# An antibody Fv against a Pseudoteredinibacter isoporae adhesin

Target, adhesin from Pseudoteredinibacter isoporae: MKTKAILLVLATLLAGQSFATGKRNPGMICAENQFIEQLEFGYITNIQGGPDHGSAVLVHLSNGISVPLNYRFNANDRQGKAIIDALTLAFFSQRKVTLIDHYSNNCDDFDQLILPSP

Starting Fv (heavy chain H: and light chain L:, each numbered sequentially): VH: QVKLVQSGAEVKKPGASVKVSCKASGYTLTWHYMAWVRQAPGQGLEWIGEINPKKGKTNYAQKFQGRATMTADTSTSTVYMELSSLRSEDTAVYYCARFNQPTLIFNVWGQGTTVTVSS VL: DIQMTQSPSSLSASVGDRVTITCQASQDISNKLNWYQQKPGKAPKLLIYYAEYLQSGVPSRFSGSGSGTDYTFTISSLQPEDIATYYCQQGDDYPVTFGGGTKVEIK

Co-folded model of the target and the binder:
């Protein structure tokens, strides 16, 4: 399982070494193993972290939180298109998702989507 | 800029109730959970409970079950915590703090509201 | 409830000293351990989450380690602005619980 637990263990093992270059930022988990209740696209009021209001993506989750996709990786970006396709697939197939924020580690938005195995 | 601004200090008599507000700005209230944590003078931090403002679901520490009531008003981006049947032991600074489940990481805090309970 | 035993309750150290604070949980909390700094009259500020990861904007002299039930917070070289009370907090299970705090002073 390549979940946050595996990442945390690996980062812990590497953190004590003085030459551990490329120490990976694990980010902050914004949602873990939640169903998508609603996806919103386009112009979304109150999007944090950027000016990209026409290409925004907002994910509403089963535990009652909502997290927008980071505007640097949204509908008009190549990486964003891949994330949006995976979000849409997860929504219609009712697969659980995990959302992670690496940018400012505060979950004002997310930049990684994980689809855990069934 | 994300911030939480709380209501001003309160002085109450034993047996009364107090209602503290926490106004969120710089983000959408219904996108995150809100917790309440208090700190008695010279003491540590004590979790009171939490609310999901979108769904209204609450979870209280057992010590406060039946005395604490948390509500949200999404139209004003404000969460409230009411504590009833006050005693002198409830004298504390009350904080609101934003987090996301399940991580229970309190990364944004209000400035605190001092509640003094004295006869 | 998960009991969080934090030690020491207070300490005094010189500028430049290495400071170590420990936190022990009454059960395995799977690295769901956060560290906060609280200066007098201020709200707590998150420093470390998931036992070992620095929050954005936190100086690299702060670090955390540990697993299972035993966790450690370290200031590698104490600075005058680090005078504060430090708290650990478990996020593994409800109710959320905090350590008793460690007051750090400059001697």
């Amino acid at each position: 399982m390549k979940t946050k637990a595996i990442l945390l263990v690996l980062a812990t093992l590497l953190a004590g070494q003085s030459f551990a270059t490329g120490k990976r930022n694990p980010g902050m988990i914004c949602a873990e193993n939640q169903f998508i209740e609603q996806l919103e696209f386009g112009y979304i009021t109150n999007i944090q972290g950027g000016p990209d209001h026409g290409s925004a993506v907002l994910v509403h989750l089963s535990n009652g939180i909502s997290v927008p996709l980071n505007y640097r990786f949204n509908a008009n970006d190549r990486q964003g298109k891949a994330i949006i396709d995976a979000l849409t697939l997860a929504f219609f197939s009712q697969r659980k998702v995990t959302l992670i924020d690496h940018y400012s580690n505060n979950c004002d938005d997310f930049d990684q989507l994980i689809l855990p195995s069934p | 800029q994300v911030k939480l601004v709380q209501s001003g200090a309160e002085v109450k008599k034993p047996g009364a109730s107090v209602k503290v507000s926490c106004k969120a700005s710089g983000y959408t209230l219904t996108w995150h959970y809100m917790a309440w944590v208090r700190q008695a003078p010279g003491q540590g931090l004590e979790w009171i409970g939490e609310i999901n403002p979108k769904k209204g679901k609450t979870n209280y520490a057992q010590k406060f079950q039946g005395r604490a009531t948390m509500t949200a008003d999404t139209s004003t981006s404000t969460v409230y915590m009411e504590l009833s049947s006050l005693r002198s032991e409830d004298t504390a600074v009350y904080y609101c703090a934003r987090f996301n489940q399940p991580t229970l990481i309190f990364n944004v805090w209000g400035q605190g509201t001092t509640v003094t309970v004295s006869s | 409830d998960i009991q969080m035993t934090q030690s020491p309750s207070s300490l005094s150290a010189s500028v430049g000293d290495r400071v170590t604070i420990t936190c022990q949980a009454s059960q395995d909390i799977s690295n769901k351990l956060n560290w906060y700094q609280q200066k007098p009259g201020k709200a707590p500020k998150l420093l470390i989450y998931y036992a070992e990861y620095l929050q954005s904007g936190v100086p690299s002299r702060f670090s955390g380690s540990g697993s299972g039930t035993d966790y450690t917070f370290t200031i590698s070289s104490l600075q005058p602005e680090d005078i504060a009370t430090y708290y650990c907090q478990q996020g593994d299970d409800y109710p959320v619980t905090f350590g008793g705090g460690t007051k750090v002073e400059i001697k």

All structures and effects here are a model's predictions rather than measurements, and real binding may differ.

## CDR-H2 and CDR-L2

Q: In step 1, what does H:K54L do in CDR-H2?

A: Computed binding drops sharply, so the starting design remains the working design. H:Lys54 lies against target Gly64, but with leucine the model cannot place the antibody reliably. The lysine's charged tip may matter near target Glu37 and His60.

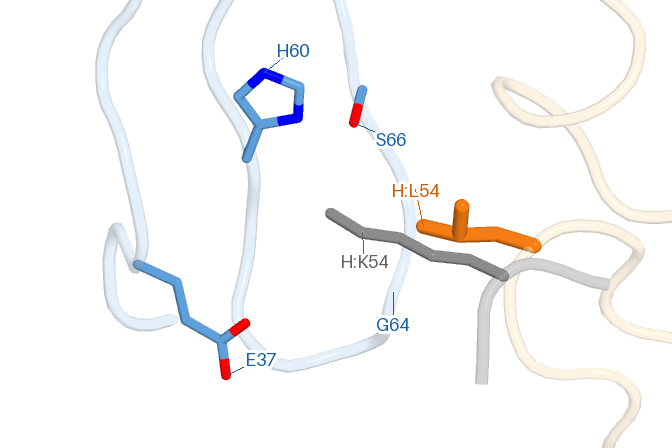
H:K54L near target Glu37, His60 and Gly64, with the old side chain gray, the new one orange and target residues blue. These views use one predicted model apiece and draw its polar contacts as dashes; the text goes by what most predictions agree on, which may be fewer bonds.

Q: Step 2 tries L:Y53S in CDR-L2. What happens?

A: Predicted binding is essentially unchanged, and the tyrosine stays. Its ring rests on target Pro26, which serine only grazes. Elsewhere, L:Gln55 gains packing on target Asn105, while H:Asn52 loses its packing on target Gly64. The ring seems dispensable.

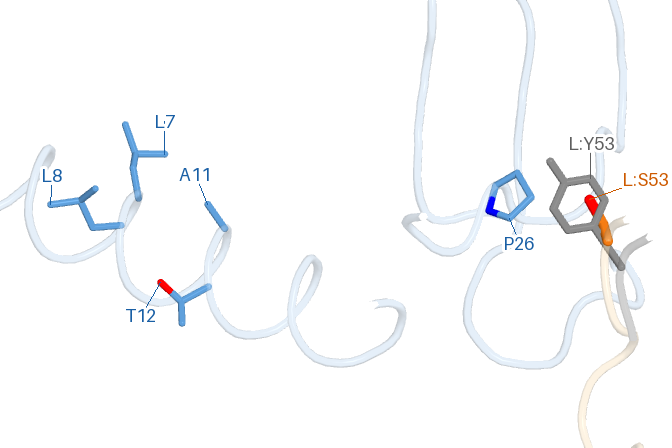
L:Y53S with target Pro26, Leu7 and Leu8.

Q: How does L:Q55M, also in CDR-L2, fare in step 3?

A: It is expected to enhance affinity and joins the working design. Glutamine hydrogen-bonds to the backbone of target Asn105, whereas methionine only brushes that residue and target Met28. A nonpolar neighbor may suit Met28, though such light contacts do not fully explain the gain.

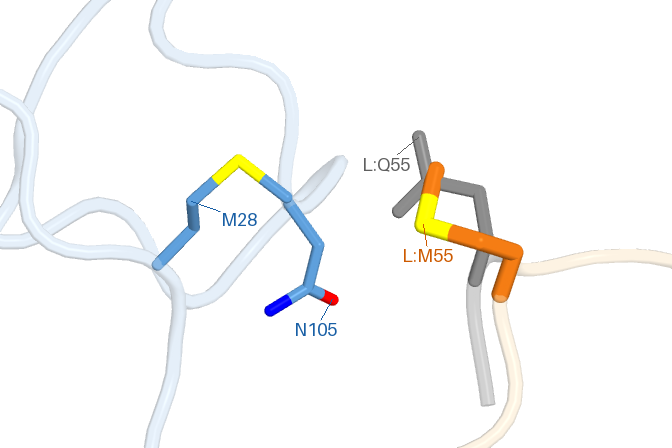
L:Q55M beside target Met28 and Asn105.

## CDR-H1, CDR-H2 and the light-chain framework

Q: Step 4 makes H:W31H in CDR-H1. What is the effect?

A: The variant is far less likely to bind, by the model, and is set aside. H:Trp31 covers target Ile47, Leu58, Ser66 and Pro68, and its backbone hydrogen-bonds to that of Ser66. With histidine, no dependable complex emerges. The smaller, more polar ring probably cannot cover this largely hydrophobic patch.

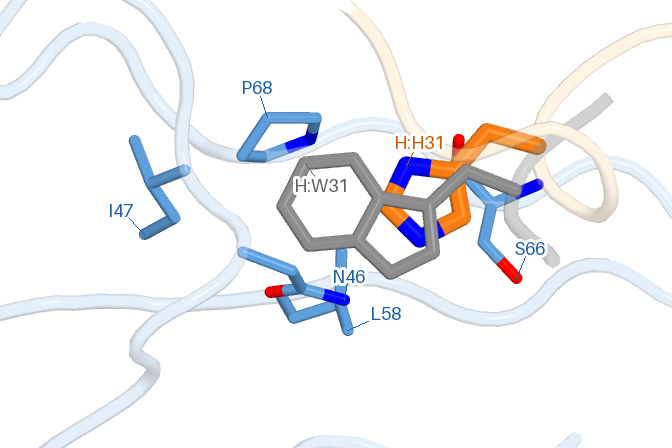
H:W31H among target Ile47, Leu58, Ser66 and Pro68.

Q: What follows from the framework replacement L:Y49Q in step 5?

A: Predicted binding is much weaker, so tyrosine is retained. L:Tyr49 sits against target Gly27 and Met28, hydrogen-bonding to the Gly27 backbone and to target Asn105. Glutamine can also form hydrogen bonds, but it lacks the flat ring, and the binding arrangement becomes uncertain.

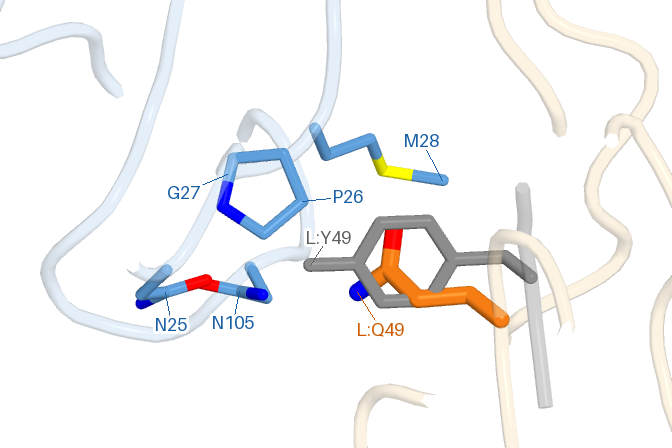
L:Y49Q near target Gly27, Met28 and Asn105.

Q: And L:Y49K, at the same position, in step 6?

A: Computed binding again goes down steeply, and the working design stands. Lysine yields no trustworthy placement either. Together, the two results suggest that a flexible polar chain cannot reproduce tyrosine's combination of ring packing and a well-positioned hydroxyl.

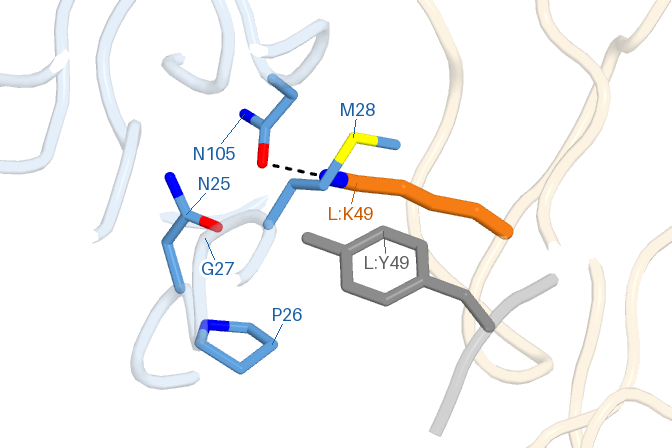
L:Y49K near target Gly27, Met28 and Asn105.

Q: In step 7, what comes of H:K55S in CDR-H2?

A: It is expected to reduce affinity greatly and is not kept. H:Lys55 forms a salt bridge with target Glu37, hydrogen-bonds to the backbone of target Ser62 and leans on target Gly64. With serine the model finds no convincing fit, plausibly because both reach and charge are gone.

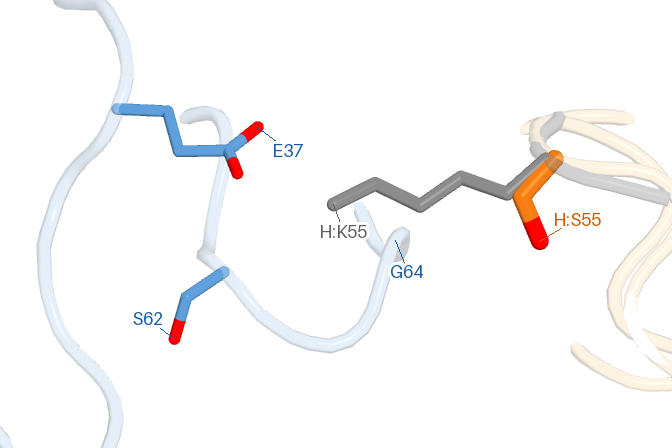
H:K55S, laid onto the earlier design's pose, with target Glu37, Ser62 and Gly64.

Q: Step 8 brings H:H32I to CDR-H1. How does it fare?

A: Predicted binding is much stronger, and isoleucine enters the working design. Histidine only skims target Ile65, Cys107 and Asp108, and isoleucine makes no lasting target contact, so the effect is probably indirect. In CDR-H3, H:Asn100 gains a hydrogen bond to the backbone of target Ile29, and H:Pro102 shifts from target Glu32 to Ile65. H:Lys55 loses its bond to target Ser62.

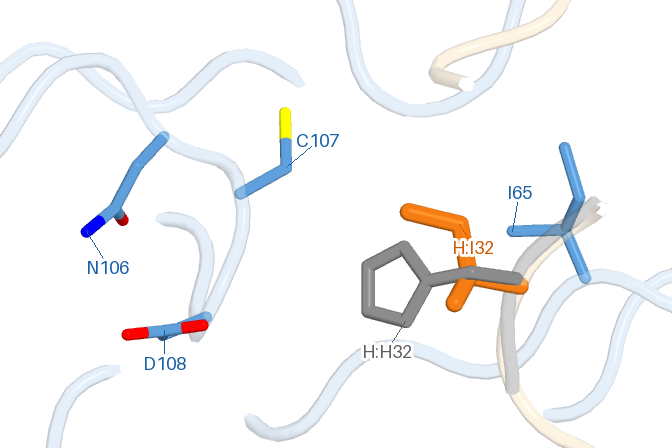
H:H32I near target Ile65, Cys107 and Asp108.

Q: What happens when step 9 pairs H:N52H in CDR-H2 with L:Y50L in CDR-L2?

A: Computed binding falls a long way, and neither is adopted. H:Asn52 nestles against target Gly64 and hydrogen-bonds to its backbone, while L:Tyr50 rests on target Pro26. The variant cannot be positioned with confidence. Histidine may crowd the glycine, or leucine may cover the proline poorly; the pair cannot tell us which.

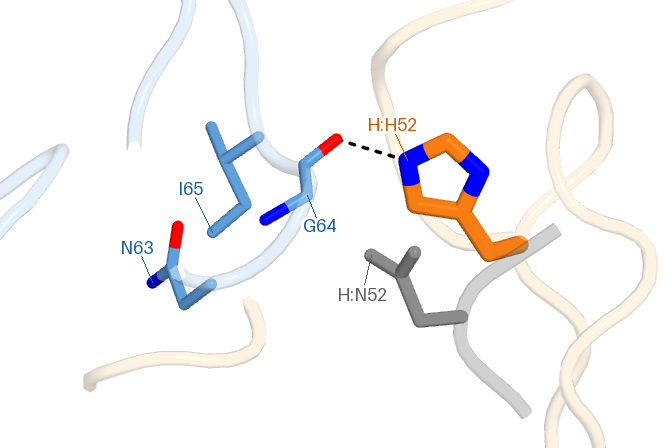
H:N52H beside target Asn63, Gly64 and Ile65.

Q: Step 10 combines H:K55S with H:F106L in CDR-H3. What results?

A: This variant is less likely to bind, by the model, and both replacements are dropped. Serine gives up the lysine's salt bridge to target Glu37 and its packing on target Asn63 and Gly64. H:Asn52 also loses packing on Gly64, and H:Lys54 its hydrogen bond to target His60. Neither residue at H:106 steadily touches the target. Step 7 makes serine the likelier cause, although leucine is not tested alone.

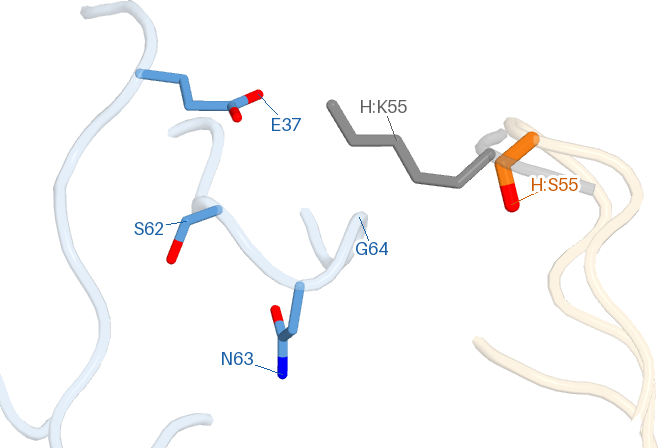
H:K55S with target Glu37, Ser62, Asn63 and Gly64.

## CDR-H3 and the surrounding loops

Q: How do H:I105D and H:N107R, both in CDR-H3, fare in step 11?

A: Predicted binding is far weaker, leaving the working design as it is. H:Ile105 packs against target Met28, which aspartate hardly reaches. H:Asn107 only grazes target Asn106, whereas arginine lies against Met28 and Asn106 and hydrogen-bonds to the latter's backbone. Elsewhere, the bond from H:Lys54 to target His60 and the salt bridge from L:Glu52 to target Lys23 disappear. Charges beside the hydrophobic methionine may be costly, but the two effects cannot be separated.

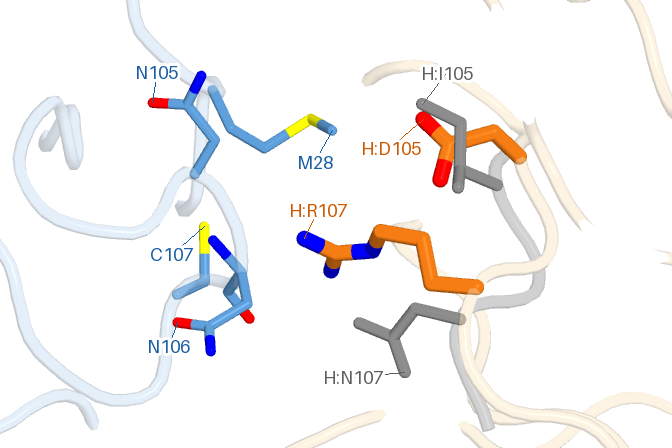
H:N107R and H:I105D near target Met28, Asn105 and Asn106.

Q: In step 12, what does H:N100Y do in CDR-H3?

A: Computed binding goes down heavily, so asparagine stays. It touches target Met28 and hydrogen-bonds to the backbone of target Ile29. Tyrosine instead packs on target Cys30, Ile65 and Cys107, bonding to the Cys107 backbone. Meanwhile, H:Pro102 moves from Ile65 back to target Glu32, and H:Lys55 regains its bond to target Ser62. The bulky ring seems to undo the arrangement reached in step 8, despite its new contacts.

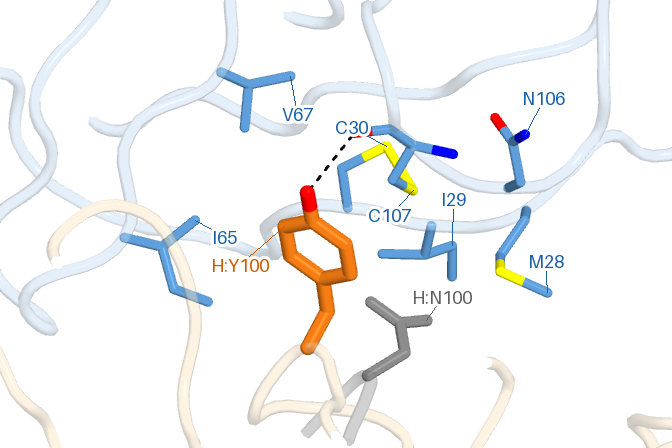
H:N100Y among target Met28, Ile29, Cys30, Ile65 and Cys107.

Q: Step 13 joins H:Y33S in CDR-H1 with H:T103W in CDR-H3. What is the outcome?

A: The pair is expected to reduce affinity and is left behind. Serine keeps only a trace of the tyrosine's contact with target Ile65. Tryptophan rests on target Ile29, whereas threonine rests on target Met28. H:Pro102 also trades Ile65 for Ile29, and L:Tyr49 loses packing on target Asn105. Uncovering Ile65 is a plausible cost, though either replacement could be responsible.

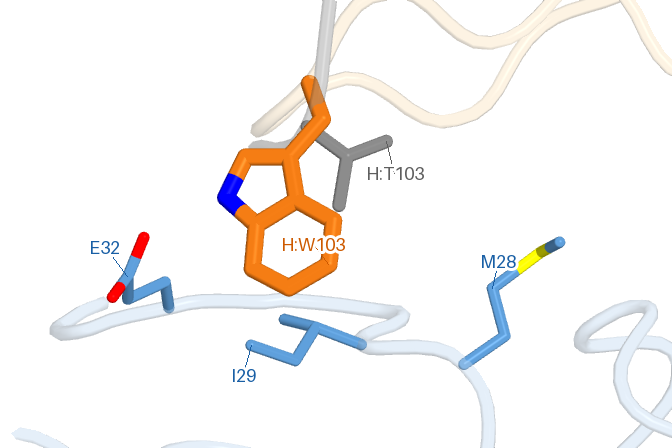
H:T103W near target Met28, Ile29 and Glu32.

Q: What do H:K54D in CDR-H2 and L:Y53H in CDR-L2 do in step 14?

A: The design becomes much less likely to bind, by the model, and neither is carried forward. H:Lys54 now has a salt bridge to target Glu37, a hydrogen bond to target His60 and packing on target Gly64, while L:Tyr53 lies on target Pro26. The variant has no reliable docking. Aspartate could repel Glu37, and steps 1 and 2 also point toward H:54, without clearing the histidine.

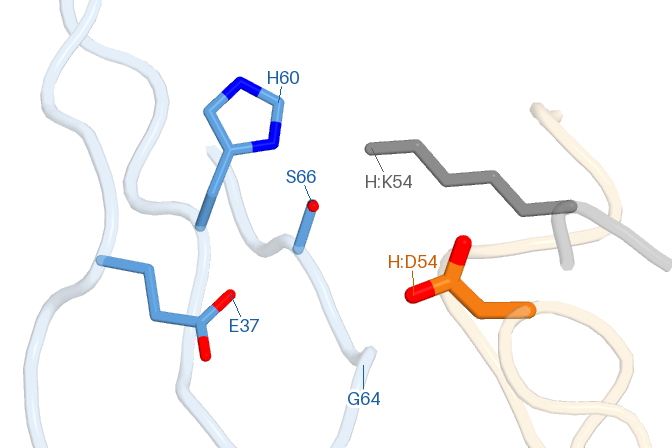
H:K54D near target Glu37, His60 and Gly64.

Q: Step 15 makes H:I32H in CDR-H1 and H:N107F in CDR-H3. How does this turn out?

A: Computed binding goes up, and this becomes the working design. Histidine lightly touches target Cys107, where isoleucine has no steady contact. Phenylalanine packs on target Met28 and Asn106, where asparagine merely grazes Asn106. With histidine restored, the design differs from that of step 3 only by H:N107F, so the gain over that design belongs to phenylalanine. Its uncharged ring probably suits Met28. Isoleucine and phenylalanine are not tested together.

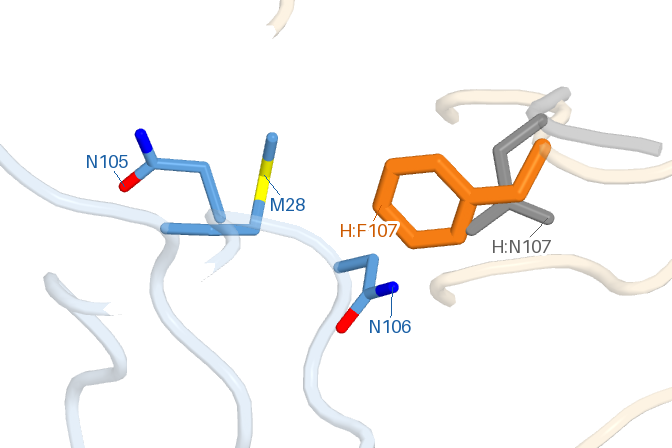
H:N107F beside target Met28, Asn105 and Asn106.

## What the predictions favor

The best design carries L:Q55M and H:N107F. Its predicted binding is much stronger than the starting design's, and its interface is modelled with confidence.

Final design: VH: QVKLVQSGAEVKKPGASVKVSCKASGYTLTWHYMAWVRQAPGQGLEWIGEINPKKGKTNYAQKFQGRATMTADTSTSTVYMELSSLRSEDTAVYYCARFNQPTLIFFVWGQGTTVTVSS VL: DIQMTQSPSSLSASVGDRVTITCQASQDISNKLNWYQQKPGKAPKLLIYYAEYLMSGVPSRFSGSGSGTDYTFTISSLQPEDIATYYCQQGDDYPVTFGGGTKVEIK

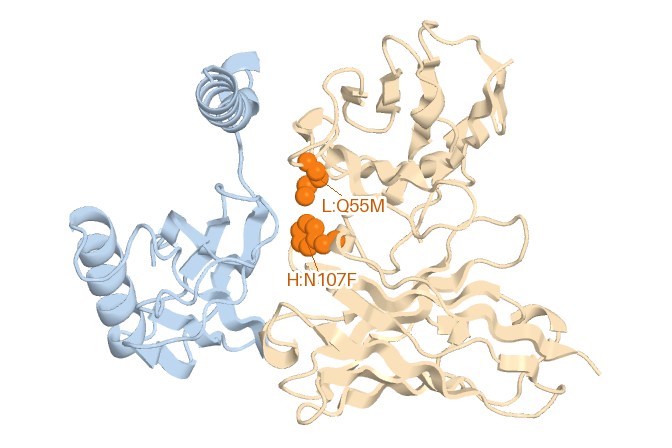
The whole final complex, with the target pale blue, the binder pale orange and side chains that differ from the start as orange spheres.

The predictions favor large aromatic side chains at three positions: H:Trp31 over the patch around target Ile47, Leu58 and Pro68, L:Tyr49 against target Met28 and Asn105, and H:Phe107 against target Met28 and Asn106. Nonpolar neighbors, including H:Ile105 and L:Met55, appear to suit Met28.

Near target Glu37 and His60, the model prefers long, positive side chains at H:54 and H:55. It also prefers compact, polar H:Asn100, which bonds to the backbone of target Ile29. H:Asn52 and H:Tyr33 hold target Gly64 and Ile65, though they are tested only in paired replacements. The salt bridge from H:Arg98 to target Asp108 is present but untested. There is more freedom at L:53 and H:32.

The predictions argue against shrinking H:Trp31, putting flexible polar chains at L:49, removing either CDR-H2 lysine or placing a bulky ring at H:100, and more tentatively against adding charges beside target Met28.